User: The target is the bacterial glycine cleavage system H protein: MSAVPENLKYSEDHEWVKIEDNVAIIGITMHAAESLGDIVYIDVDSLGKDLKQFEKFGEIESVKAVSDLFVPVSGKVVEINEELTNNPEYVNEDCYEKGWIIKLEVENSNDLEKLLGSSDYEKII
The starting nanobody is: QLQLVESGGGLVQAGGSMRLSCAASRNVAYGEIGWHRQAPGKQRELVAKIDDEGIDYADSVKGRFTISRDNTKNTVYLQMNSLKVEDTAVYYCAAILQFSTREYWGQGTQVTVSS

This is the structural model for those sequences.
């Protein structure tokens, strides 16, 4: 069973969210990483953009599949994890820590109400 | 979250054509999406679906119905040709997002084929 940390929020698109002050740290879940397989490329061209909840922020590619990445909350993309350019496997190895993908300055904290807690997320995977 | 809204149903004469649309509230390109129908007193049945492996049709509609998808509009279509009275049913759009088990269903649209 894929780990689903209890201290995070989740989208139905398999992104996790950790809120620190007004900044959302975002990545994909262990379930998504395992479903995709070995990650080989992550393309985020949204740095500096204001995105609405569930809008596409990038793409992720594995040896067997490609998927779009969607923001779980509205906000401005303020940071991209540049370590993933040369180390995309961090997403497979440590998706909830070293494998974070973007940081987003949250526009509307009410967006968290549409996200899933860990137990509700476990019900859809 | 994901919402599906069907349109395009109504009354049509046997032998006629009709096109159903299903508008998704967001991108379903990497998931499974399709059409089911339920005639009065019958169980709901798959009509057509699109997923990452391709397109499947129920035997009863092969050659007459065509499913297609426009990802730029988040819309799925069911073109129904050579309609028969037995095609009369409520048609439902349904989807399963990528890597998920949860099913999303629209409210349905009535198709009535008169003889």
């Amino acid at each position: 069973m894929s780990a689903v940390p209890e201290n995070l929020k989740y989208s139905e698109d398999h992104e996790w969210v950790k809120i620190e002050d007004n900044v959302a740290i975002i990545g994909i879940t262990m379930h998504a990483a395992e479903s995709l397989g070995d990650i080989v490329y992550i393309d985020v061209d949204s740095l500096g953009k204001d995105l609405k909840q569930f809008e596409k922020f990038g793409e992720i590619e594995s040896v067997k599949a490609v998927s779009d990445l969607f923001v779980p909350v509205s906000g401005k993309v303020v940071e991209i994890n540049e370590e993933l350019t040369n180390n995309p496997e961090y997403v497979n190895e440590d998706c909830y820590e070293k494998g974070w993908i973007i940081k987003l300055e949250v526009e509307n904290s009410n967006d968290l109400e549409k996200l899933l807690g860990s137990s509700d997320y476990e019900k859809i995977i | 979250q994901l919402q599906l809204v069907e349109s395009g149903g109504g009354l049509v004469q046997a032998g006629g054509s009709m096109r159903l649309s299903c508008a998704a509230s967001r991108n379903v390109a990497y998931g499974e999406i399709g059409w089911h129908r339920q005639a009065p007193g019958k169980q709901r049945e798959l009509v057509a679906k699109i997923d990452d492996e391709g397109i499947d049709y129920a035997d009863s509609v092969k050659g007459r119905f065509t499913i297609s998808r426009d990802n730029t509009k988040n819309t799925v279509y069911l073109q129904m040709n050579s309609l028969k009275v037995e095609d009369t049913a409520v048609y439902y759009c349904a989807a399963i997002l990528q890597f998920s088990t949860r099913e999303y269903w629209g409210q349905g649209t009535q198709v009535t084929v008169s003889s």
How does it sit, numbering each chain sequentially?

Model: All structures and binding effects here are computed, not measured. In the binder's CDR1 loop, R26 forms salt bridges with target E12 and D13 and rests on F54, while binder N27 and Y30 cover a target strand carrying S67, D68 and F70. In CDR3, Q98, F99 and S100 gather around target H14, T101 and R102 meet the target's helical I124, and R102 and Y104 reach target E12.

User: What does V to A at position 28 do?

Model: V28, in CDR1, has no stable contact with the target. The mutant ranks far better and becomes the current lead, the basis for further replacements until something outranks it. A28 only grazes target D13 and F70, and binder Y30 stops packing against target S67 and D68. These contacts don't explain the gain, though a smaller side chain may let the loop settle differently.

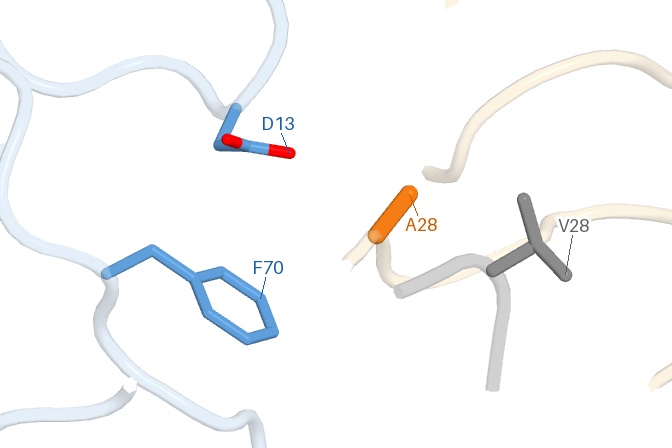
V to A at position 28 near target D13 and F70, with the old binder overlaid on the new pose, the old side chain gray, the new orange and target residues blue. In every panel, a dashed line is a polar contact in that particular model; the text follows the consensus of the predictions, so the two can differ.

User: How about F to L at position 99 with Y to F at position 104?

Model: F99 lies against target H14, S35 and L36, with a backbone hydrogen bond to H31; binder Y104 touches and hydrogen-bonds to target E12. Predicted binding is greatly reduced. L99 trades target L36 for A32, and F104, lacking the hydroxyl, hardly reaches E12. Either replacement could be responsible.

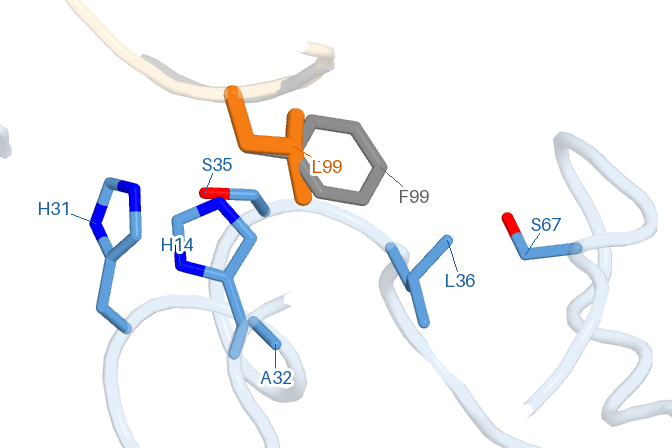
F to L at position 99, among target H14, H31, A32, S35 and L36.

User: And F to S at position 99?

Model: This removes the ring lying between target H14 and the helix bearing S35 and L36. The calculation strongly disfavors it. No reliable pose emerges, but serine is probably too small and polar to fill that space.

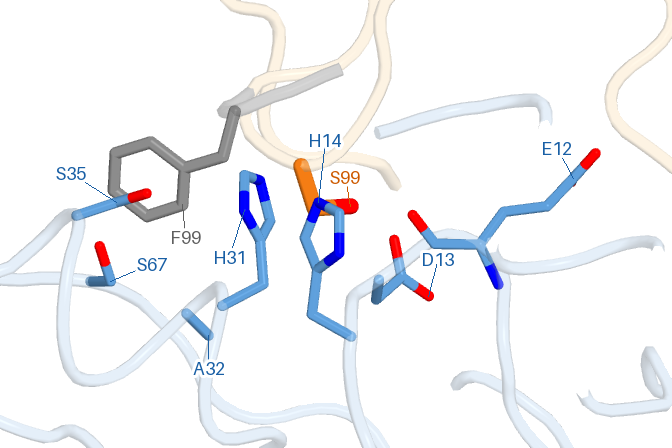
F to S at position 99, overlaid on the earlier pose near target H14, H31 and S35.

User: What about R to H at position 26?

Model: R26 pairs with target E12 and D13 and leans on F54. The mutant ranks far lower, and its placement is uncertain. Histidine is shorter and mostly neutral, so this version of the binder may depend on arginine's reach and charge.

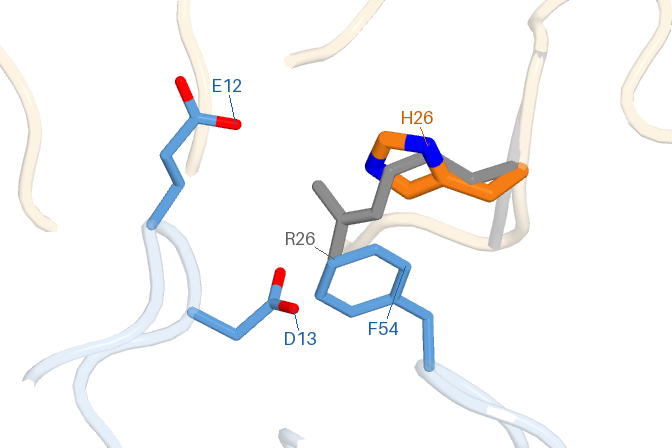
R to H at position 26, superimposed on the earlier pose beside target E12, D13 and F54.

User: R to S at position 26, plus S to N at position 100?

Model: R26 bridges to the target's acidic E12 and D13, and binder S100 hydrogen-bonds to target H14. The pair ranks far worse, with no dependable pose. Losing the salt bridges is a plausible cause, but the effect of N100 cannot be separated.

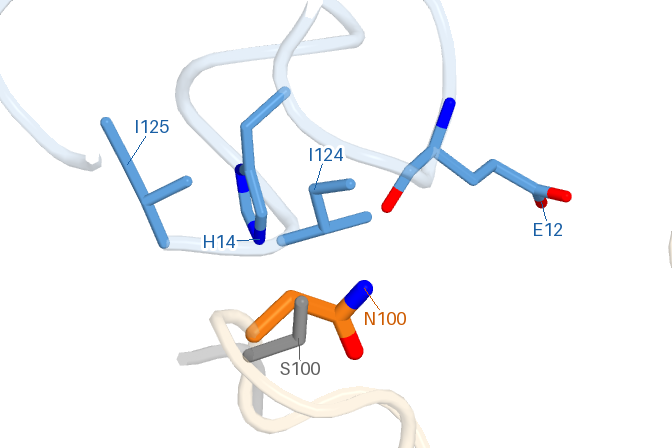
S to N at position 100, placed on the earlier pose near target E12, H14, I124 and I125.

User: What happens with A to N at position 29 and R to V at position 102?

Model: A29 brushes target D13 and F70, while binder R102 forms a salt bridge with target E12 and rests on I124. This mutant is favored by the calculation, and both replacements join A28 in the current lead. N29 lies against target S67 and D68, hydrogen-bonding to the D68 backbone. V102 gives up the salt bridge but still meets target I124. Added strand contact or a compact hydrophobic partner for isoleucine could help; neither is isolated.

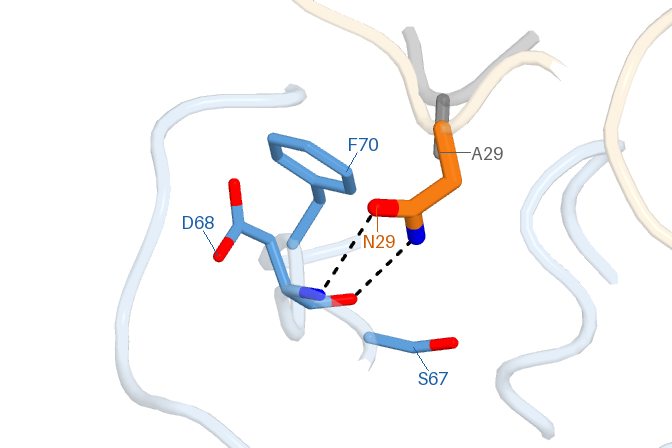
A to N at position 29, beside target S67, D68 and F70.

User: L to D at position 97 with T to Y at position 101?

Model: In CDR3, L97 rests on target E12, and T101 bonds to the backbone of target I124 through both its backbone and side chain. The combination is expected to reduce affinity sharply. D97 hydrogen-bonds to target H14, but Y101 has no lasting contact. Binder Q98 loses its backbone bond to H14, while F99 picks up target A32. Lost backbone bonds and a negative charge near target E12 may both contribute.

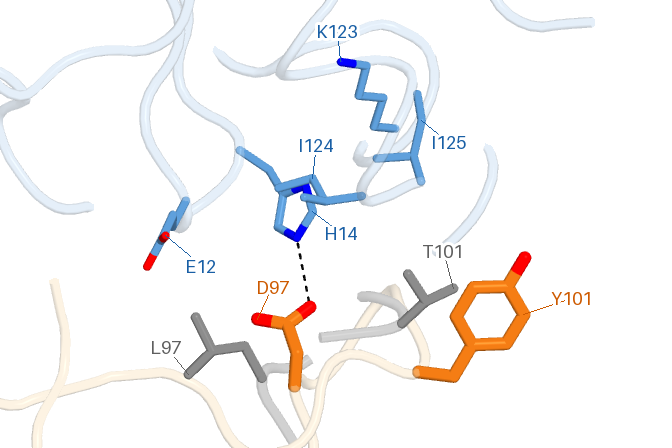
L to D at position 97 and T to Y at position 101, with target E12, H14 and I124.

User: G to S at position 31 and V to Y at position 102?

Model: G31, in CDR1, makes no consistent target contact, and V102 sits against target I124. The mutant ranks lower. S31 finds no partner either, and Y102 still meets I124. Binder N29 shifts from target S67 to F70, and binder L2 gains a backbone bond to target E12. The contacts offer no clear explanation.

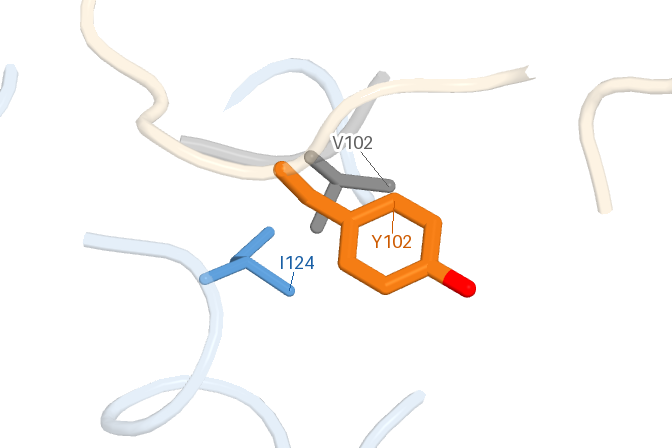
V to Y at position 102, next to target I124.

User: How does R to K at position 26 fare with N to P at position 29?

Model: In the current lead, R26 pairs with target D13 and touches F54, while N29 lies along target S67 and D68. Predicted binding drops steeply. K26 keeps F54 but pairs with target E12, P29 touches only target F70, and the binder's L2 backbone bonds to E12. Proline might distort CDR1, though lysine could share the blame.

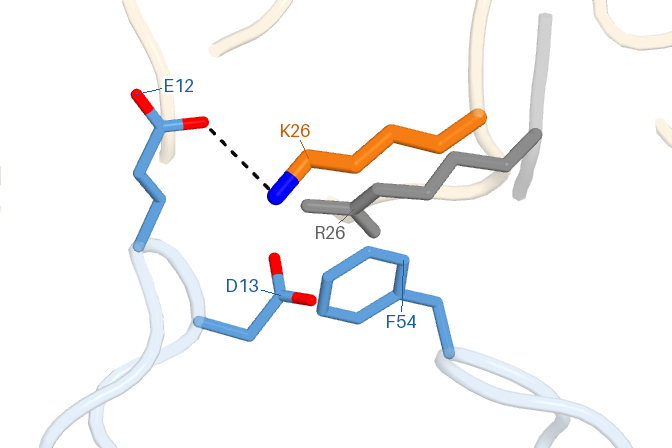
R to K at position 26, with target E12, D13 and F54.

User: What does R to H at position 26 do in the current lead?

Model: Here R26 contacts target D13 and F54, without its earlier bridge to E12. Predicted binding is essentially unchanged, so the lead keeps arginine. H26 stays against F54, and hydrogen bonds involving backbone appear from binder L2, N27 and N29 to target E12, F54 and D13, respectively. These may offset the lost salt bridge. The same replacement is very costly before positions 29 and 102 change, so its effect depends on the surrounding sequence.

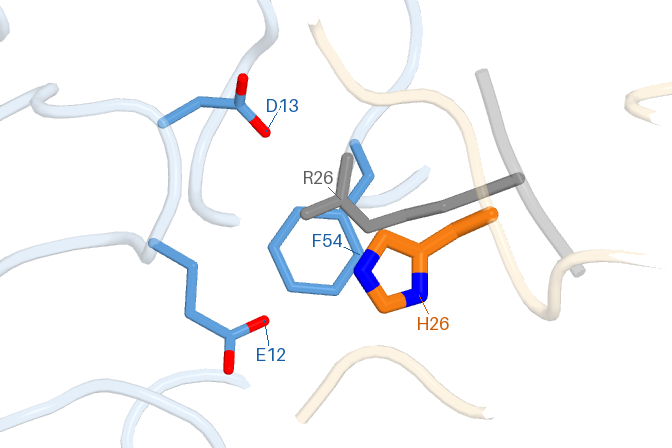
R to H at position 26, beside target E12, D13 and F54.

User: And R to Y at position 26?

Model: Again the arginine contacting target D13 and F54 is replaced. This mutant ranks worse. Y26 retains F54 and hydrogen-bonds to target E12, and the same extra bonds appear as with histidine. Those bonds therefore don't guarantee compensation; perhaps the larger ring fits less comfortably.

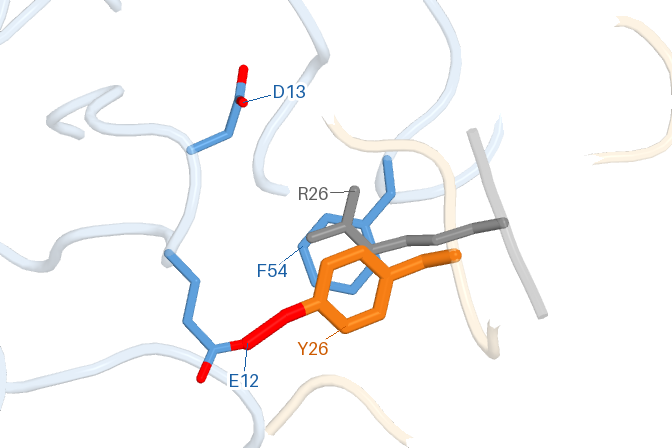
R to Y at position 26, near target E12, D13 and F54.

User: N to W at position 27?

Model: N27 rests against target F70. The mutant ranks about level with the current lead and isn't carried forward. W27 keeps F70 and adds a hydrogen bond to target D68, suggesting room for bulk but little reward for it.

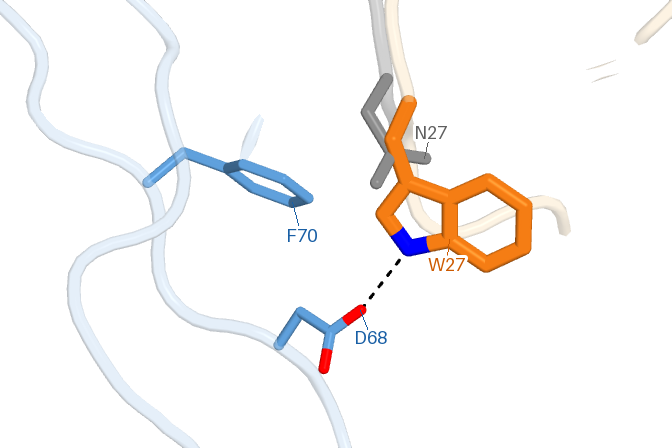
N to W at position 27, with target D68 and F70.

User: What about N to S at position 29 with L to D at position 97?

Model: N29 contacts target S67 and D68, and L97 lies on target E12. The calculation heavily disfavors this pair and yields no trustworthy pose. Both mutants containing D97 fare badly, which is consistent with repulsion from E12, although each carries another replacement.

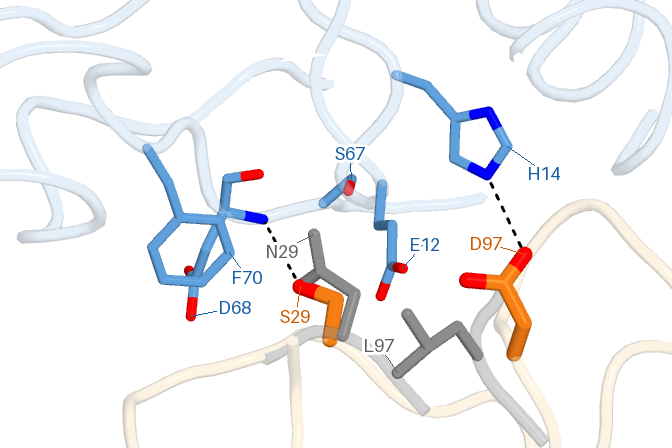
N to S at position 29 and L to D at position 97, with target E12, H14, S67 and D68.

User: N to G at position 29 and Y to R at position 104?

Model: N29 sits on target S67 and D68, while Y104 hydrogen-bonds to target E12. The ranking hardly moves, and the current lead stays. G29 makes a backbone bond to target D13, R104 forms a salt bridge with E12, and binder N27 bonds to the backbone of target F54. These may make up for the lost strand contacts.

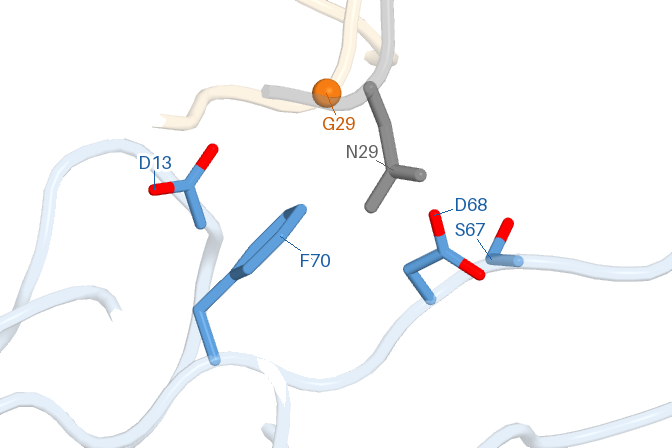
N to G at position 29, near target D13, S67, D68 and F70.

User: N to R at position 27 together with Y to Q at position 104?

Model: N27 touches target F70, and Y104 bonds to target E12. Expected affinity is about the same, so neither replacement is kept. R27 retains F70 and pairs with target D68, but approaches the target's positive K56. Q104 preserves the E12 bond. Binder Q1 and L2 gain contacts around target S11 and E12, while N29 leaves target S67. Attraction and repulsion may roughly cancel.

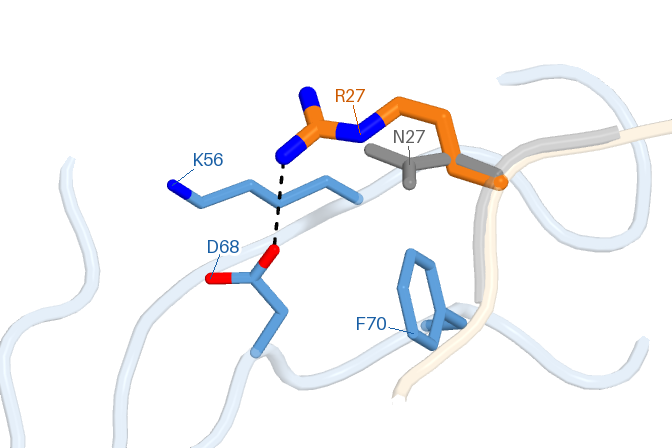
N to R at position 27, among target K56, D68 and F70.

User: What does Y to R at position 104 do alone?

Model: Y104 offers a hydrogen bond to target E12. The mutant ranks alongside the current lead, which keeps tyrosine. R104 makes a salt bridge instead, so either kind of polar contact seems adequate. This also suggests that G29, paired with it earlier, costs little.

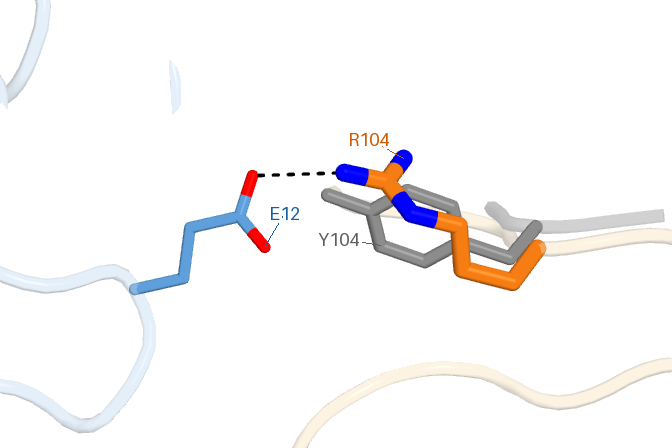
Y to R at position 104, beside target E12.

User: Q to G at position 98?

Model: Q98 bonds to target H14 through its backbone and to S67 through its side chain. Predicted binding is reduced. G98 keeps only the H14 bond, so the missing amide, or glycine's added flexibility, probably accounts for the loss.

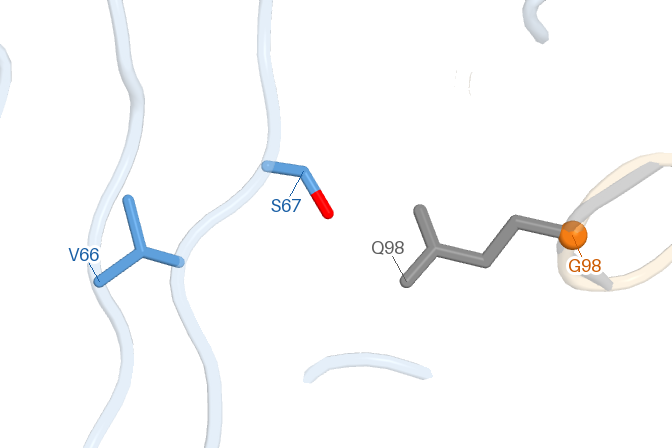
Q to G at position 98, near target V66 and S67.

User: And N to H at position 29 with T to W at position 101?

Model: N29 meets target S67 and D68, and T101 hydrogen-bonds to the backbone of target I124. The mutant ranks much lower. H29 retains only S67, and W101 rests on target I125 without the I124 bonds. Binder L2 and N27 gain bonds to target E12 and F54. As with Y101, a bulky ring may disrupt the backbone pairing, but neither case isolates it.

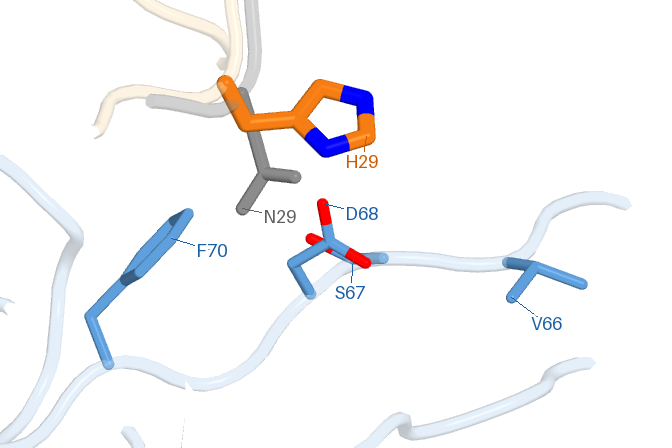
N to H at position 29, with target V66, S67, D68 and F70.

User: Which design ranks highest overall?

Model: It carries V to A at position 28, A to N at position 29 and R to V at position 102. It ranks far above the start, and its interface is predicted with confidence.
Its sequence is: QLQLVESGGGLVQAGGSMRLSCAASRNANYGEIGWHRQAPGKQRELVAKIDDEGIDYADSVKGRFTISRDNTKNTVYLQMNSLKVEDTAVYYCAAILQFSTVEYWGQGTQVTVSS

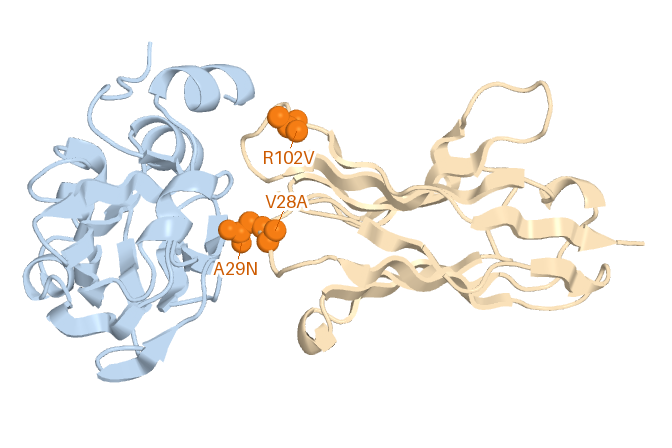
The whole final complex, with the target pale blue, the binder pale orange and side chains that differ from the start as orange spheres.

User: What does this target want from a binder?

Model: In CDR3, the predictions favor a large hydrophobic F99 against target H14, S35 and L36, an amide at Q98 reaching target S67, and a small T101 paired with the backbone of target I124. Binder S100 and V102 also meet I124, while L97 and a hydrogen-bond donor at position 104 face target E12.

In CDR1, they favor a small alanine at position 28 and R26 beside target D13 and F54, with histidine matching arginine only in the later lead. Binder position 27 tolerates larger side chains over target F70. N29 fits the target strand, though glycine appears acceptable.

They argue against serine at binder position 99, glycine at 98 and tyrosine at 26. With less certainty, because the evidence comes from paired replacements, they also discourage an acid at 97, bulky aromatics at 101 and proline at 29. Extra hydrogen bonds or salt bridges alone do not reliably improve predicted binding.